Researcher: The surface this nanobody is to cover spans helices and neighbouring strands of an antibiotic biosynthesis monooxygenase from an Actinomycetes bacterium.

The target is: MIVISGRMRFDPAHRDHALAEIAPVVAATATEEGNVHYRYYADLEDPNVLLLFEEWRDDEALQAHFAQPYVLSFLEQLPTLGMVEASVHRYDVSTKSLMG

The starting binder is: QVQLQESGGGLVQAGGSLRLSCAASERTFYVSAMGWFRQGPGKEREFAAAIEEEDGSTYYADSVKGRFTISRDNDKNTVYLQMNSLKPDDTAVYYCAALLMGSERHLRNPGAYRYWGQGTQVTVSS

Computed backbone of the complex, before any changes:
Amino acid sequence: MIVISGRMRFDPAHRDHALAEIAPVVAATATEEGNVHYRYYADLEDPNVLLLFEEWRDDEALQAHFAQPYVLSFLEQLPTLGMVEASVHRYDVSTKSLMG
Amino acid sequence: QVQLQESGGGLVQAGGSLRLSCAASERTFYVSAMGWFRQGPGKEREFAAAIEEEDGSTYYADSVKGRFTISRDNDKNTVYLQMNSLKPDDTAVYYCAALLMGSERHLRNPGAYRYWGQGTQVTVSS
Repeated sequence: MIVISGRMRFDPAHRDHALAEIAPVVAATATEEGNVHYRYYADLEDPNVLLLFEEWRDDEALQAHFAQPYVLSFLEQLPTLGMVEASVHRYDVSTKSLMG
Repeated sequence: QVQLQESGGGLVQAGGSLRLSCAASERTFYVSAMGWFRQGPGKEREFAAAIEEEDGSTYYADSVKGRFTISRDNDKNTVYLQMNSLKPDDTAVYYCAALLMGSERHLRNPGAYRYWGQGTQVTVSS
């Protein structure tokens, strides 16, 4: 299983537009066979900070996601959506267990 | 879209040197590594070198190890391939490519790379 954890800051003037452009990407990603989870969340203390949490069945599923034209198109659009900071990490996960 | 443009190819005699450049249109958080691949006459595209974006770790094909050096200038969004002690077998079109959110295990696989340059010809005469 692959986990992607992202933190992105958006310029306040563009935040609502960014959310509108993110929504169809979330919907399209949910239809990919190997996607387990894909959601953006707002930081509780700064609504201009968005957190991205993704779970992919395996690496092949993640690489297939990055081959999708709608994904590449969205990545190209990000600078025009007012994204001013970003850090994204990949975790190769050996075990996922339910605790709640 | 990240656009990649190679330069620095040309004709060189065996034993000579060339430095290839790959200019990226932008530096982005989703590019995890940059790679150089080559395709010789009648051959499949093969791995030459790669550099990871986060920590600058470098990787080489055995056929070029010790002769080629990959490096990066972050200020210019440019990756270089310094090629020394060139041999006729190094004759190929050299391609720069970008790996999106990959890991070390993808670095040698051309099929894992999503953005590609147009290529630059390197010809090594004997």

Modeller: Every structure and every verdict on binding here is computed, not measured. Numbering is sequential along each chain, not by an antibody scheme. The template is the best design so far, initially the starting binder, which the model cannot place with confidence.

Researcher: What does F29->W do in the binder's CDR1?

Modeller: F29 has no reliable contacts to begin with, and the design is about as likely to bind as before, by the model. Its placement remains uncertain, so the template stays.

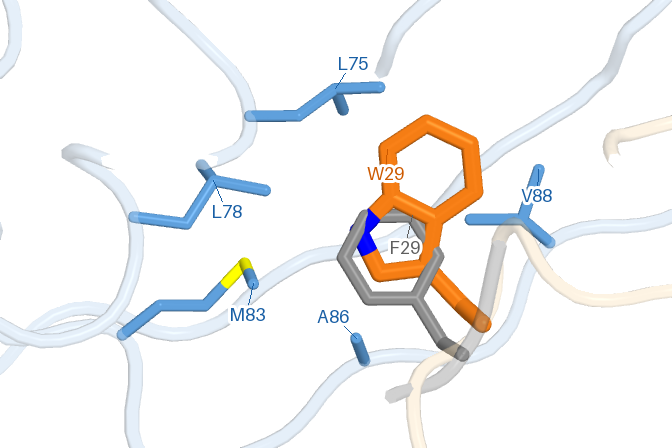
F29->W near target L75, L78, M83 and A86, with the old side chain gray, the new one orange and target residues blue. Only one of the repeated predictions is pictured each time, with dashes for its possible hydrogen bonds; only those that persist from model to model count as bonds in the text.

Researcher: And L100->V, in CDR3?

Modeller: L100 also has no dependable partner. The replacement makes the design far more likely to bind, by the model, and is carried forward. The binder now settles, with V100 against the target's L72. A shorter hydrophobic side chain may let the loop fit against that helix.

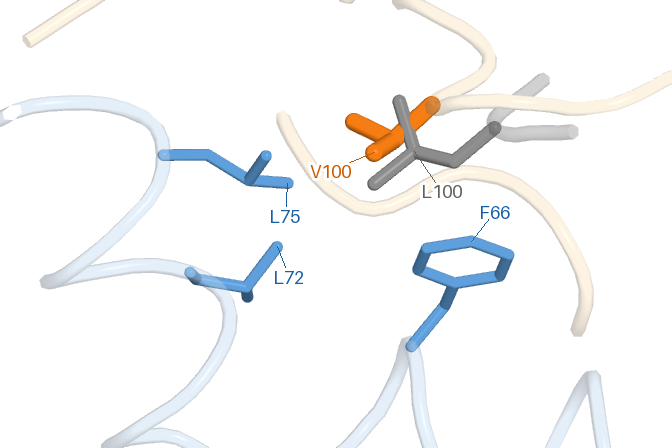
L100->V with target F66, L72 and L75.

Researcher: What about Y30->W in CDR1?

Modeller: Y30 rests on the target's L75 and E76. The model rates the variant less likely to bind. Tryptophan keeps both contacts and reaches target P79, but binder F29 loses L75, so the larger ring may displace its neighbour.

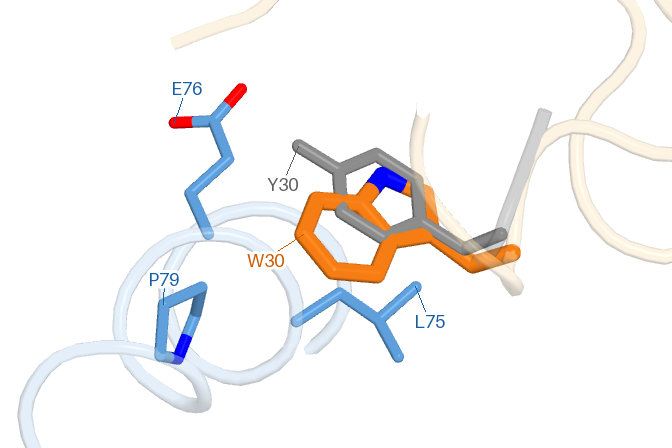
Y30->W with target L75, E76 and P79.

Researcher: How does Y30->F fare?

Modeller: It takes only the hydroxyl off the ring touching target L75 and E76. The design is far less likely to bind, by the model, and has no dependable placement. The contacts don't explain this, since Y30 shows no hydrogen bond to the target.

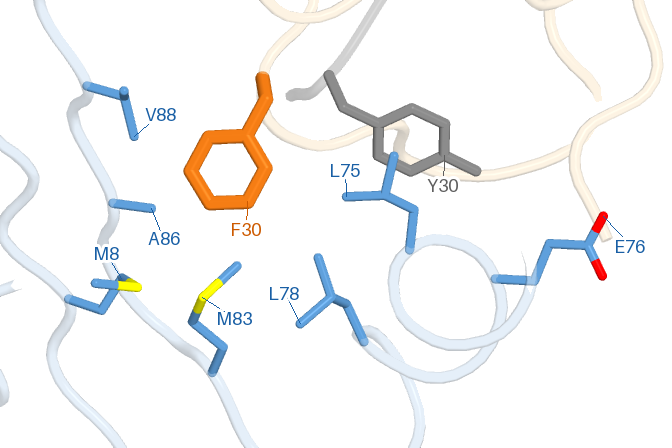
Y30->F with target L75, E76 and nearby residues.

Researcher: What happens with M101->A in CDR3?

Modeller: M101 lies against the target's F66 and V88. With alanine, predicted binding is far less likely and the pose becomes uncertain. A methyl group probably cannot span that hydrophobic patch between helix and strand.

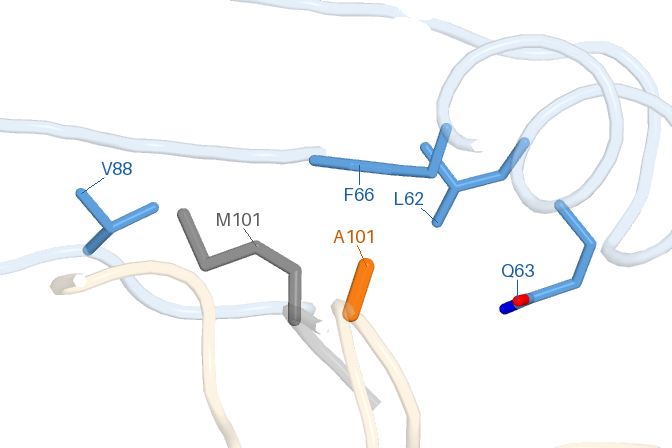
M101->A with target L62, Q63, F66 and V88.

Researcher: And V100->I?

Modeller: V100 touches the target's L72. Isoleucine leaves the design less likely to bind, by the model. It still meets L72, but binder R114 loses target F66. Since leucine also trails valine, room here seems limited.

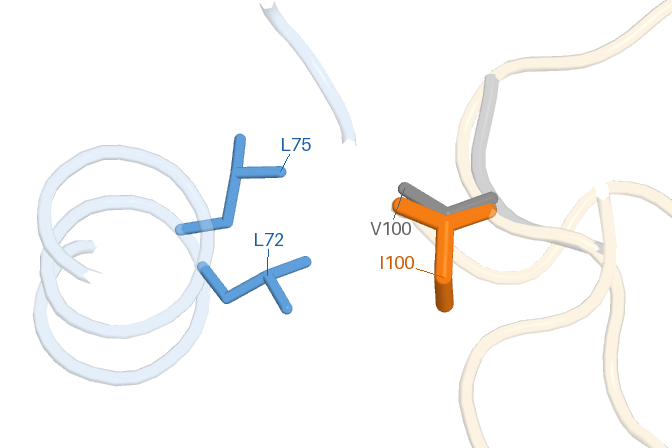
V100->I with target L72 and L75.

Researcher: What of R105->Y in CDR3?

Modeller: R105 forms a salt bridge with the target's D92 and lies along its R90, despite their like charges. This variant is far less likely to bind, by the model. Tyrosine still touches R90, binder Q1 gains a backbone hydrogen bond to target E76, and binder R114 loses target F66. The missing salt bridge is the likeliest cost.

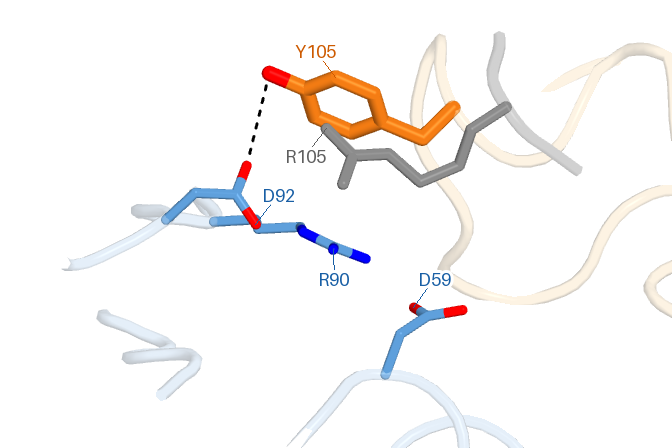
R105->Y with target D59, R90 and D92.

Researcher: And R105->S?

Modeller: This changes the same arginine, beside target R90 and D92. The model finds binding far less likely and cannot settle on a pose. Both replacements remove the repulsion from R90, which suggests that pairing with D92 matters more.

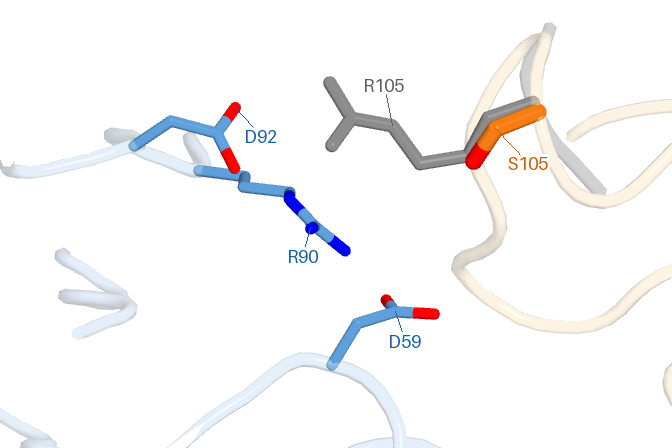
R105->S, drawn on the template's pose, with target D59, R90 and D92.

Researcher: What does M101->G do?

Modeller: It removes the side chain covering target F66 and V88. The design comes out far less likely to bind, by the model, with no reliable placement. As with alanine, the patch is probably left bare, and glycine may also loosen the loop.

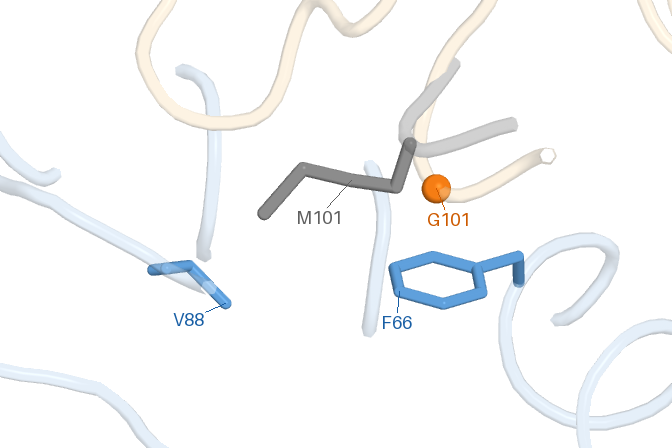
M101->G with target F66 and V88.

Researcher: And Y30->G?

Modeller: Here the ring against target L75 and E76 goes entirely. By the model, binding is far less likely, and the pose is again uncertain. CDR1 plausibly needs a substantial side chain to rest on this helix.

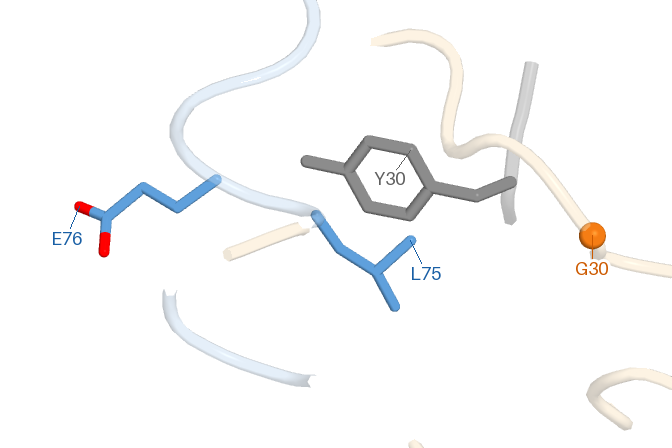
Y30->G with target L75 and E76.

Researcher: How about M101->A + H106->E, both in CDR3?

Modeller: M101 covers target F66 and V88, while H106 touches and hydrogen-bonds to target D59 and Q63. The pair is far less likely to bind, by the model, and no trustworthy pose emerges. Glutamate could repel D59, but M101->A does similar damage alone, so the share of H106->E is unknown.

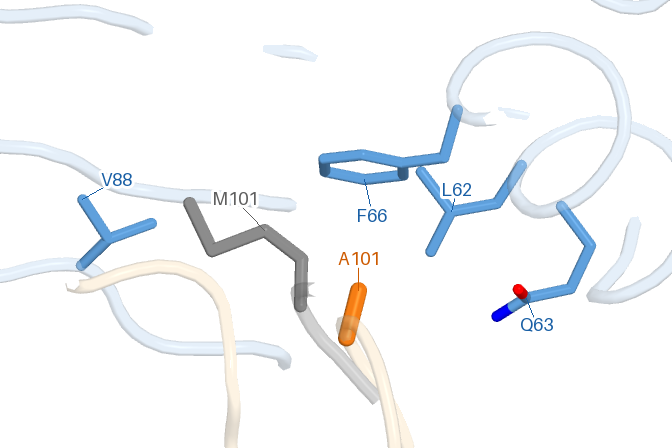
M101->A, from the paired replacement, with target L62, Q63, F66 and V88.

Researcher: What does F29->W do on the present template?

Modeller: F29 now sits among the target's L75, L78, M83 and A86. Tryptophan makes the design far more likely to bind, by the model, and joins V100 in the template. It keeps those contacts, adds target P79 and hydrogen-bonds to the backbone of L75, which phenylalanine's ring cannot do. Around target E76, binder Q1 trades packing for a backbone hydrogen bond, binder E26 brings a like charge close, and binder Y115 loses its hydrogen bond. The indole probably helps only once V100 has given the binder a settled position.

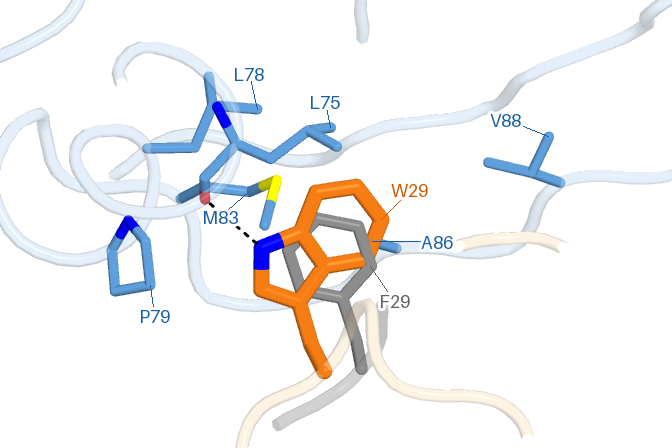
F29->W with target L75, L78, P79, M83 and A86.

Researcher: And Y30->F + A112->Y?

Modeller: Y30 rests on target L75 and E76, and A112, in CDR3, only grazes target Q63. Together the replacements are more likely to bind, by the model, and both enter the template. F30 keeps the same partners, and Y112 lies against Q63. Binder V2 and Y115 now engage target E76, the latter by a hydrogen bond, and V100 reaches target F66. Meanwhile binder R105 stops leaning on target R90, and binder R114 loses a hydrogen bond to Q63. Neither replacement can be credited alone, though F30 is evidently tolerated in this setting.

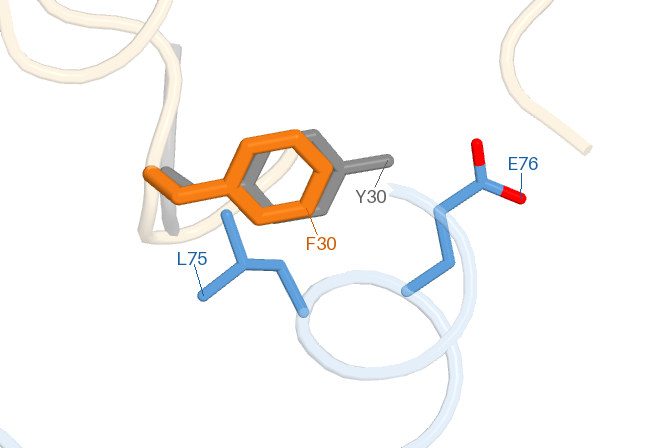
Y30->F, from the paired replacement, with target L75 and E76.

Researcher: What about Y115->W, at the end of CDR3?

Modeller: Y115 touches the target's L72 and hydrogen-bonds to its E76. The model makes this variant far less likely to bind. Tryptophan keeps L72 but loses the bond, while binder V2 swaps packing for a backbone hydrogen bond to E76. The indole probably cannot put a donor where tyrosine holds its hydroxyl.

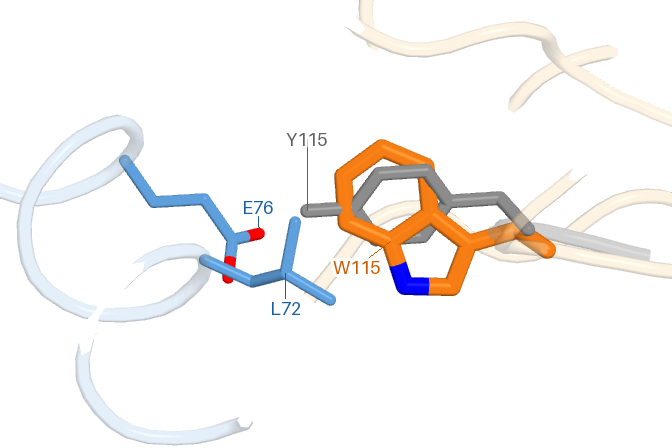
Y115->W with target L72 and E76.

Researcher: And Y115->S?

Modeller: It replaces that same link to target L72 and E76. Binding becomes far less likely, by the model. Serine holds no lasting contact, binder V2 and V100 lose target E76 and F66 respectively, and binder R105 returns to target R90. A hydroxyl seems of little use without the ring's reach.

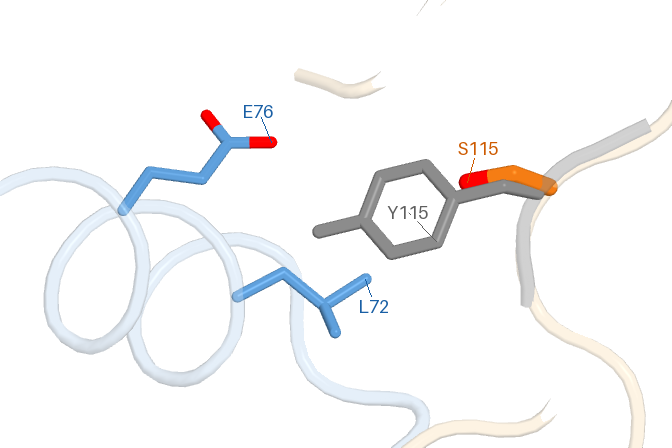
Y115->S with target L72 and E76.

Researcher: How does F30->L fare?

Modeller: F30 lies on target L75 and E76. With leucine the design is far less likely to bind, by the model. Both contacts survive, but binder V2 loses E76 and V100 loses target F66. A flat ring may support the surrounding interface better than a branched chain.

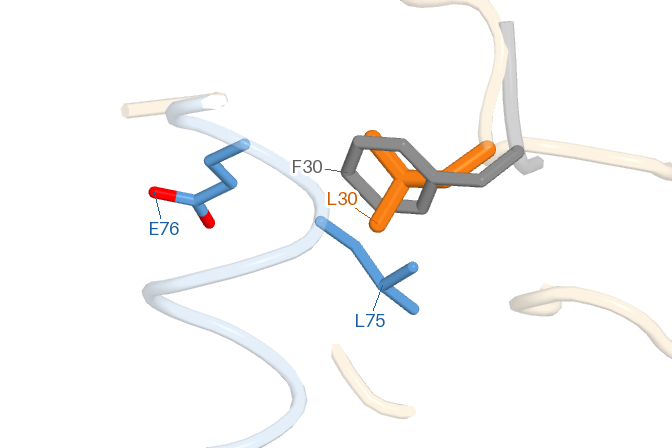
F30->L with target L75 and E76.

Researcher: And Y112->G?

Modeller: Y112 rests against the target's Q63. Glycine is less likely to bind, by the model. It hardly reaches Q63, binder V2 and E26 move away from target E76, and binder R105 leans on target R90 again. The ring probably contributes, although glycine's flexibility could also be a cost.

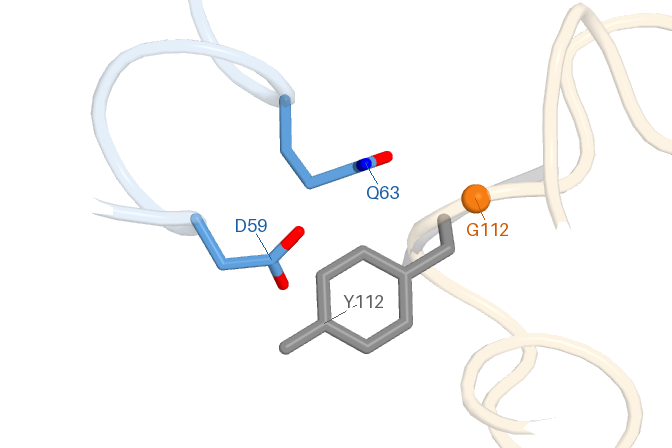
Y112->G with target D59 and Q63.

Researcher: Which design is best overall?

Modeller: The one carrying F29->W + Y30->F + L100->V + A112->Y. It is far more likely to bind than the start, by the model, and its predicted interface is confident.

Its sequence is: QVQLQESGGGLVQAGGSLRLSCAASERTWFVSAMGWFRQGPGKEREFAAAIEEEDGSTYYADSVKGRFTISRDNDKNTVYLQMNSLKPDDTAVYYCAALVMGSERHLRNPGYYRYWGQGTQVTVSS

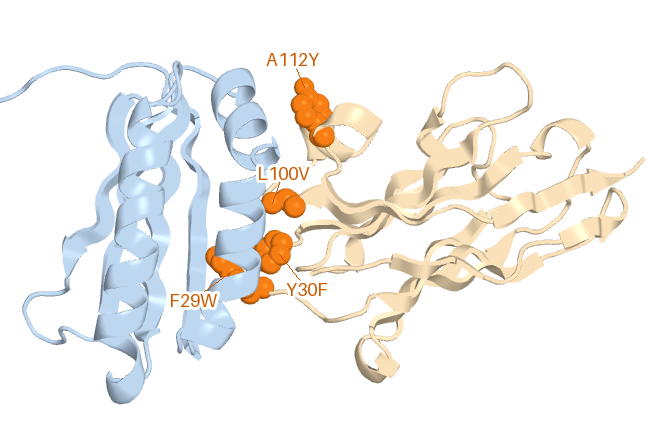
The whole final complex, with the target pale blue, the binder pale orange and side chains that differ from the start as orange spheres.

Researcher: So what does this target want from a binder?

Modeller: The predictions favor covering its hydrophobic surface with closely fitted side chains. Binder position 29 wants tryptophan among target L75, L78, P79, M83 and A86, with a hydrogen bond to the backbone of L75. Position 30 wants a single aromatic ring on target L75 and E76, with phenylalanine or tyrosine preferred according to context. Position 100 wants compact valine at target F66 and L72, and 101 wants methionine's reach across target F66 and V88.

On the polar side, they favor binder R105 paired with target D92, Y115 bonded to target E76, and Y112 against target Q63. Binder H106 and R114 also hydrogen-bond around Q63, but neither is tested alone. The changes to avoid are extra bulk at 100, tryptophan at 30 or 115, leucine at 30, loss of the charge at 105, and very small side chains at 30, 101, 112 or 115.